A binding site that mixes charged, polar and nonpolar groups poses a problem of balance: a binder must cover the greasy surface without stranding polar groups that would otherwise be solvated by water. The site considered here is a largely helical surface of a DUF1318 domain-containing protein from Alphaproteobacteria, and the binder is a nanobody. All structures are computed, and every change in binding is a prediction rather than a measurement.

Target sequence: MKRMMALAGVFLLLSAPAMAQNMTPRGWDGLDDAKVQGLVGERYDGYVAPVREDVPQDMLPSIESINNERLERYEAIAERNRLELQAVQGLAGEKLIEMTPEGQYVMPQEGQWVRKNNNSHP

Starting nanobody: QVQLQESGGGLVQAGGSLRLSCAASGSISNIVLSGWYRQAPGKQRELVAAIFKGGSTNYANSVKGRFTISRDNAANTVYLQMNSLKPEDTAVYYCNVAKEVNLDRVKQYWGQGTQVTVSS

Co-folded model of the target and the binder:
Amino acid sequence: MKRMMALAGVFLLLSAPAMAQNMTPRGWDGLDDAKVQGLVGERYDGYVAPVREDVPQDMLPSIESINNERLERYEAIAERNRLELQAVQGLAGEKLIEMTPEGQYVMPQEGQWVRKNNNSHP
Amino acid sequence: QVQLQESGGGLVQAGGSLRLSCAASGSISNIVLSGWYRQAPGKQRELVAAIFKGGSTNYANSVKGRFTISRDNAANTVYLQMNSLKPEDTAVYYCNVAKEVNLDRVKQYWGQGTQVTVSS
């Protein structure tokens, strides 16, 4: 006969899934501020990126987190609509650039950052 | 409610050119994406080229620099200029448009397809 004393486990677990539940990508609270400061911008393919190549290293994980959440959303939209992922990325990019306020940066074509301005829109 | 009519397919020698046309009629408001897909025998349908409402374009890597998509908004017609054709471009080419409906949803419309055959 073997006797085993059970040690009581003490780890409190998180009672609920964190924030993935509501499908609202929040990733990074500072995105709006970074866009206003001209540090990041919206690309033609629906992702955010640094406007300059020498941005602070501590910004890159936040950018990656936002883009990973966007990718998951684009993949779901592509599957639901039976579209290629690239088509969904392009649709999202066009909308996000259109919604970008004047003075912030956008990349409407690969490799070309410009400041958004409103006087060229009908 | 959207009708698509493709034209311009056919038989061509490798290195040749073809121009596909896709005329849209019917309820054509809110088209956000127009494009060309192709399907070779025994293969899955693939996106070849797309043009978005704002005028930007996207191409499959296999056709970049050889194919050009364009649009005539007055004629509601999308074109695919295909240059430097290769035997691997042989497929049925389908015109496709997507109308925005709501909330990350589109409704797609397809043409009947036009055969492109590139002989070596």

Residues are numbered sequentially along each chain, not by an antibody scheme. Each step makes a replacement in the nanobody and compares it with the running best, initially the starting design.

## Step 1: Gln108Val

Gln108, in CDR3, hydrogen-bonds to the target backbone at Asn81 and Arg82 and lies against Leu83. Replacing it with valine is predicted to diminish binding sharply. No reliable pose emerges, probably because a short hydrocarbon side chain cannot supply the amide's hydrogen bonds.

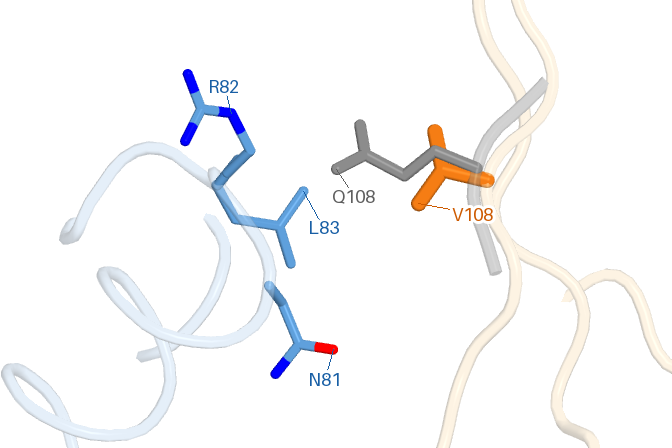
Gln108Val laid onto the earlier pose, with the old side chain gray, the new one orange, and target Asn81, Arg82 and Leu83 blue. Here and below, any dashes link polar atoms that lie close in one sampled model; a bond that most other predictions lack is treated as absent in the text.

## Step 2: Ser56Ala

Ser56, in CDR2, only grazes the target's Glu94. With alanine here, predicted binding is essentially unchanged. The methyl group brushes target Pro108, and neither small residue appears to contribute much.

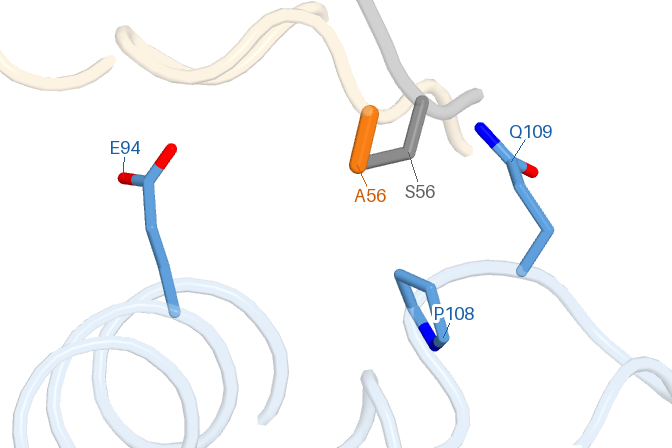
Ser56Ala with target Glu94, Pro108 and Gln109.

## Step 3: Asn58Leu

Asn58, also in CDR2, makes marginal contact with target Gln86. Leucine in its place is predicted to boost binding greatly, and the variant becomes the running best. The new side chain rests on Gln86 and Ala87 of the target helix, suggesting that a hydrocarbon buries this surface better than an amide that prefers water.

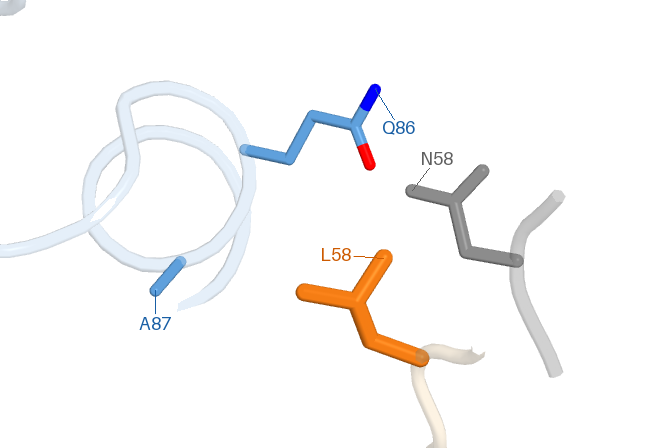
Asn58Leu with target Gln86 and Ala87.

## Step 4: Leu33Met

In the running best, Leu33 of CDR1 skims target Ala87 and Leu91. Methionine leaves predicted binding about level and is not kept. It settles against Ala87, while nanobody Tyr37 and the Gly55 backbone gain hydrogen bonds to target Glu84 and Glu94, respectively. These additions bring no evident net benefit.

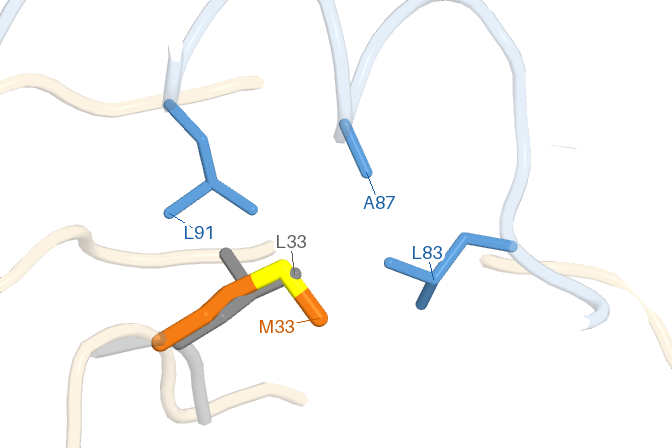
Leu33Met with target Leu83, Ala87 and Leu91.

## Step 5: Leu103Glu

This replacement puts a charge on CDR3, where Leu103 lightly touches target Lys95. No appreciable change in binding is predicted. The glutamate merely grazes target Arg73 without forming a salt bridge, so the position seems peripheral.

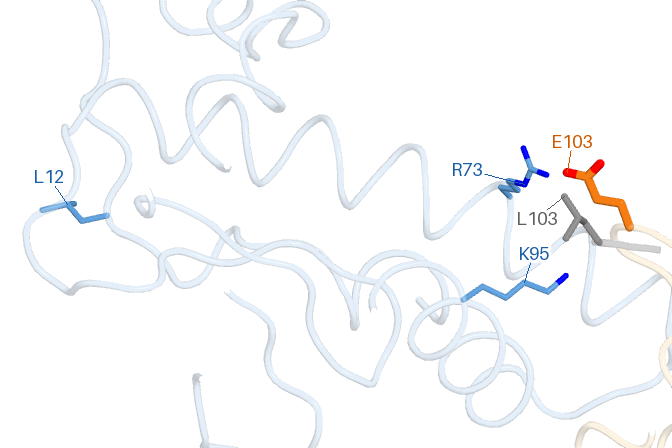
Leu103Glu with target Arg73 and Lys95.

## Step 6: Phe52Pro

The ring of Phe52, in CDR2, covers target Ala87, Gly90 and Leu91. Proline is predicted to diminish binding severely, and the complex can no longer be modelled with confidence. The small alanine and glycine presumably leave a flat patch that suits phenylalanine; proline cannot span it and may also distort the loop.

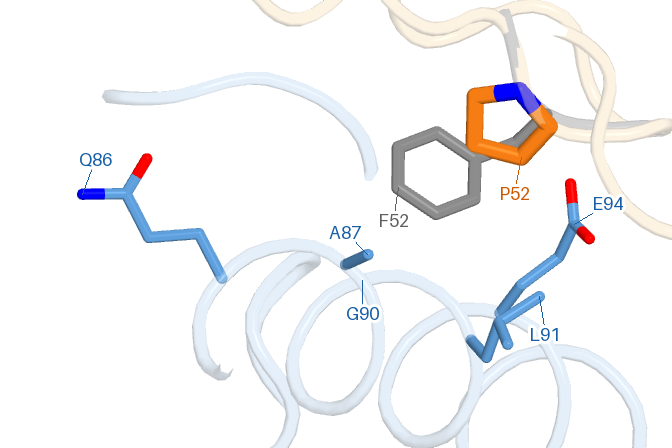
Phe52Pro laid onto the earlier pose, with target Ala87, Gly90 and Leu91.

## Step 7: Asp104Trp

Asp104, in CDR3, forms a salt bridge with target Arg73, contacts Ile77 and hydrogen-bonds to Asn81 through its backbone. Tryptophan is predicted to bind about equally well, so aspartate stays. The indole lies against target Ile77, Leu91, Ala92 and Lys95, the backbone bond survives, and nanobody Phe52 gains contact with target Glu94. Added packing may offset the lost ion pair.

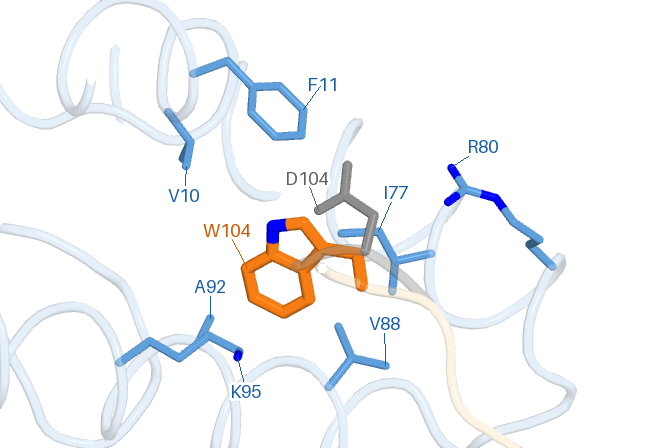
Asp104Trp with target Ile77, Ala92 and Lys95.

## Step 8: Val32Leu

Val32, in CDR1, sits against target Leu91. Lengthening it to leucine is predicted to diminish binding markedly. The pose shifts, leaving Leu91 scarcely touched, and the nanobody loses its Glu100 salt bridge to Lys95 and its Asp104 contact with Ile77. New hydrogen bonds from Gly55 and Ser56 to target Glu94 do not compensate. The larger side chain probably does not fit the original arrangement.

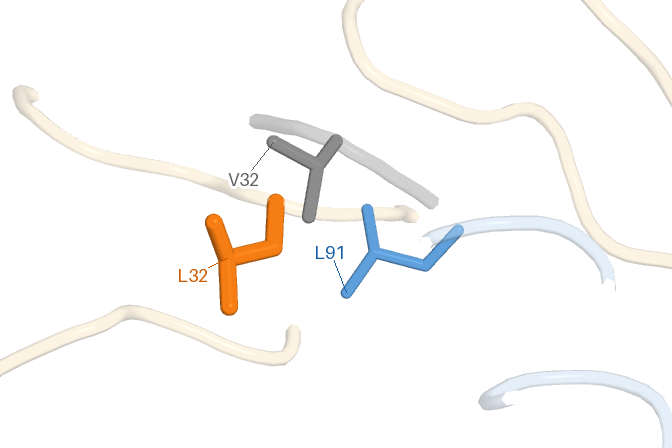
Val32Leu with target Leu91.

## Step 9: Phe52Ile

Isoleucine replaces the ring over target Ala87, Gly90 and Leu91 with a branched aliphatic group. The change is predicted to diminish binding. Ile52 contacts Gly90, Leu91 and Glu94, while Ala87 is taken up by nanobody Leu33. Hydrophobicity alone thus seems insufficient, and the flat shape of the ring probably matters.

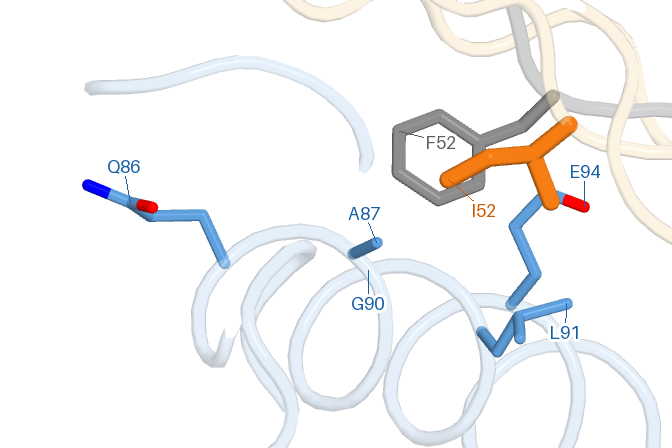
Phe52Ile with target Ala87, Gly90, Leu91 and Glu94.

## Step 10: Arg105Leu

Arg105, in CDR3, lies against target Arg80, bringing positive charges close together. Exchanging it for leucine has little effect on predicted binding, and arginine is retained. Leucine preserves the contact without the charge, which suggests that any repulsion is mild, perhaps because water screens it.

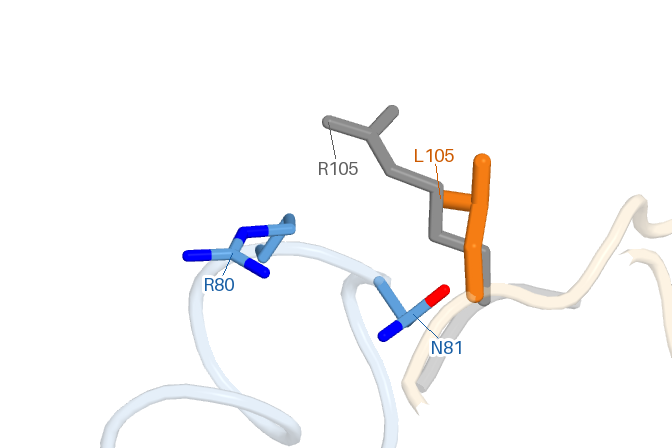
Arg105Leu with target Arg80 and Asn81.

## Step 11: Leu33Ile

Leu33, loosely touching target Ala87 and Leu91, is now exchanged for its isomer. Binding is predicted to hold steady, and the running best stands. Isoleucine leans on Leu91, while nanobody Gly55 and Ser56 gain hydrogen bonds to target Glu94. The position apparently tolerates several nonpolar shapes.

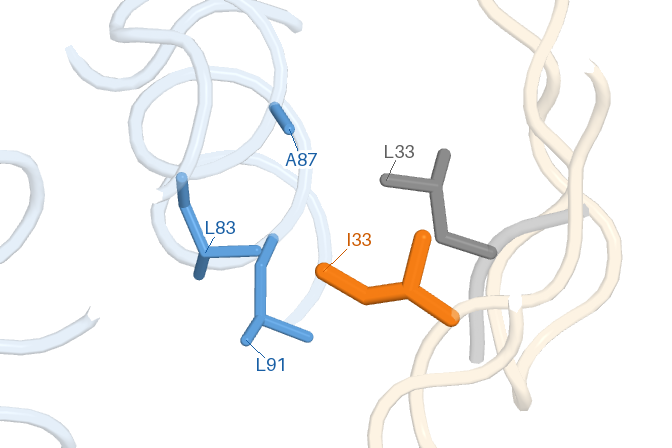
Leu33Ile with target Leu83, Ala87 and Leu91.

## Step 12: Glu100Leu

Glu100, in CDR3, pairs with the charge of target Lys95. Leucine here is predicted to diminish binding greatly. It finds no lasting contact, and nanobody Gln108 also loses its hydrogen bond to the target's Arg82 backbone. The salt bridge may therefore help to position the whole loop.

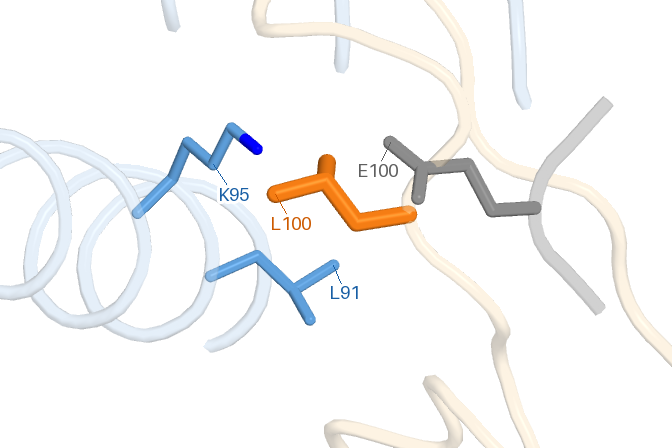
Glu100Leu with target Leu91 and Lys95.

## Step 13: Phe52Tyr

Tyrosine adds a hydroxyl to the ring that covers target Ala87, Gly90 and Leu91. This, too, is predicted to diminish binding. Tyr52 keeps Gly90 and Leu91 and hydrogen-bonds to the Ala87 backbone, while nanobody Tyr37 gains a bond to target Glu84. The contacts do not readily explain the loss, although the hydroxyl may cost more to desolvate than its bond repays.

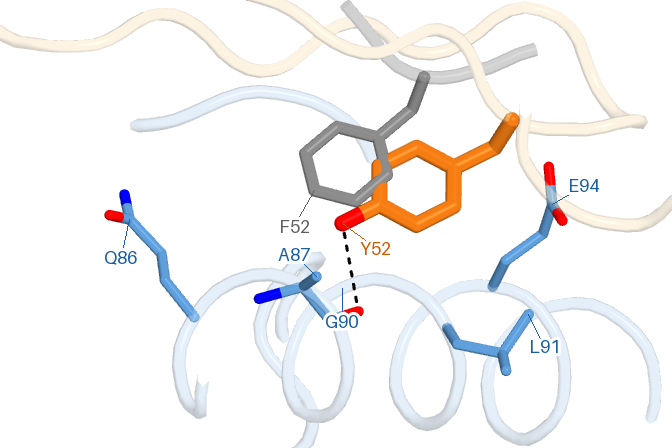
Phe52Tyr with target Ala87, Gly90 and Leu91.

## Step 14: Ser56Arg

In the running best, Ser56 has no persistent contact with the target. Arginine is predicted to boost binding and is carried forward alongside Leu58. It reaches Tyr44, in a target loop, which neither serine nor alanine contacts. A flexible chain with a cationic tip may suit this aromatic ring, since it can lie against it while staying partly solvated.

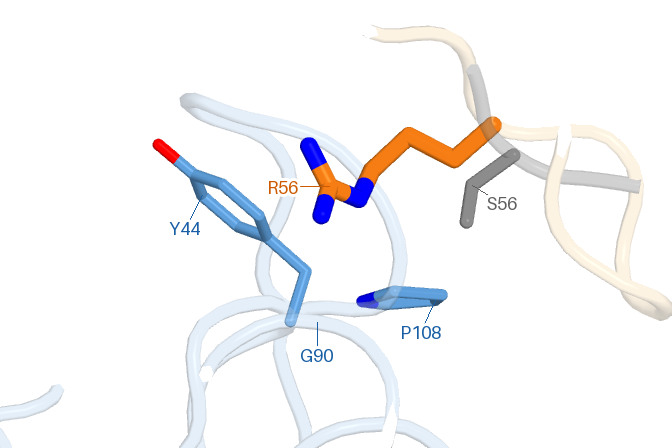
Ser56Arg with target Tyr44, Gly90 and Pro108.

## Step 15: Asp104Phe

Phenylalanine replaces the aspartate that engages target Arg73, Ile77 and Asn81. The predicted effect on binding is negligible, and the replacement is not adopted. The ring contacts target Ile77 and Lys95, and the backbone hydrogen-bonds to Arg80 and Asn81. As with tryptophan, packing seems able to stand in for the salt bridge.

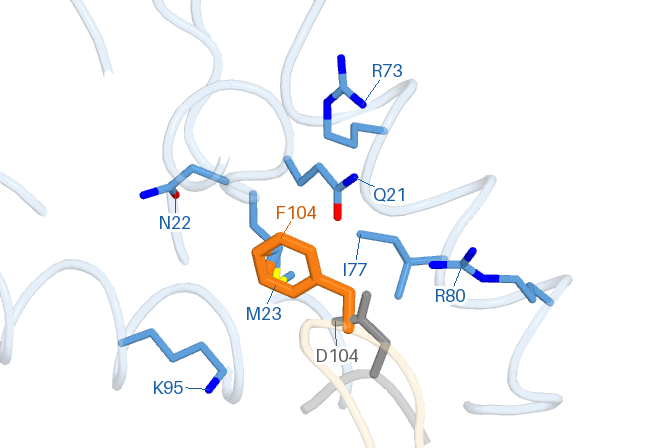
Asp104Phe with target Arg73, Ile77, Arg80 and Lys95.

## Step 16: Arg56Phe

Arg56 rests on target Tyr44. Substituting phenylalanine is predicted to diminish binding steeply. The ring still contacts Tyr44, but the pose shifts. Reaching the tyrosine is apparently not enough; arginine's charge or flexibility may be what lets it do so without displacing the nanobody.

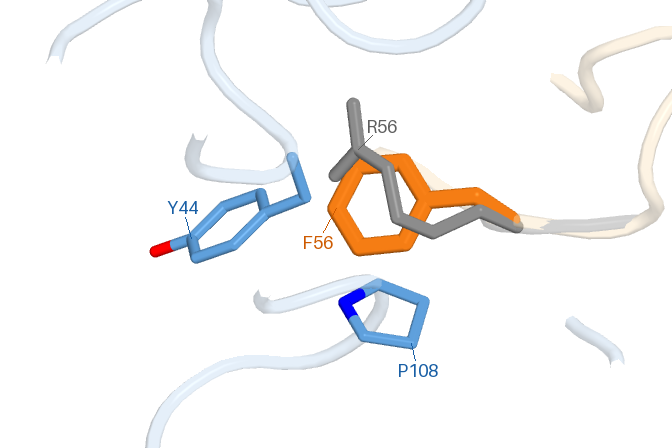
Arg56Phe with target Tyr44 and Pro108, the old binder laid onto the new pose.

## What the target asks of a binder

The best design overall is Ser56Arg/Asn58Leu, which has a confidently modelled interface and is predicted to bind far better than the starting nanobody.

Final sequence: QVQLQESGGGLVQAGGSLRLSCAASGSISNIVLSGWYRQAPGKQRELVAAIFKGGRTLYANSVKGRFTISRDNAANTVYLQMNSLKPEDTAVYYCNVAKEVNLDRVKQYWGQGTQVTVSS

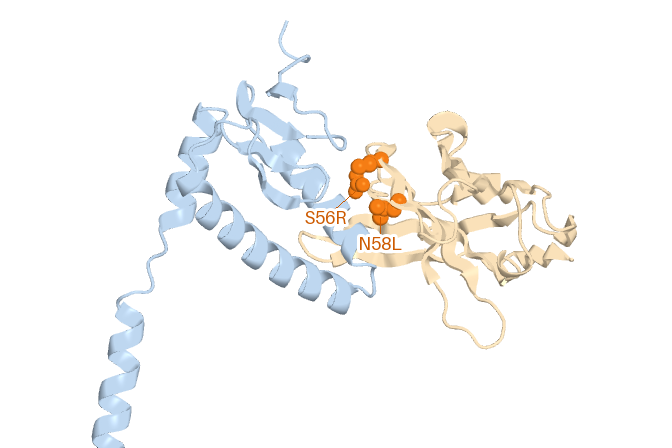
The final complex, with the target pale blue, the nanobody pale orange, and the Ser56Arg/Asn58Leu side chains as orange spheres.

The predictions favor close nonpolar packing along the target helix from Gln86 to Leu91, supplied by the nanobody's compact Val32, flat Phe52 and aliphatic Leu58. Around this core they favor arginine at position 56 against target Tyr44, an acid at 100 paired with Lys95, and a glutamine at 108 that hydrogen-bonds to the backbone at Asn81. Nanobody positions 33, 103, 104 and 105 tolerate the alternatives tried without predicted gain, and every variant at 104 keeps its backbone bond to target Asn81.

The changes to avoid, on these predictions, are leucine at 32, proline, isoleucine or tyrosine at 52, phenylalanine at 56, and hydrocarbons in place of the polar groups at 100 and 108. Extra hydrogen bonds to target Glu84 or Glu94 are not in themselves a sign of better predicted binding.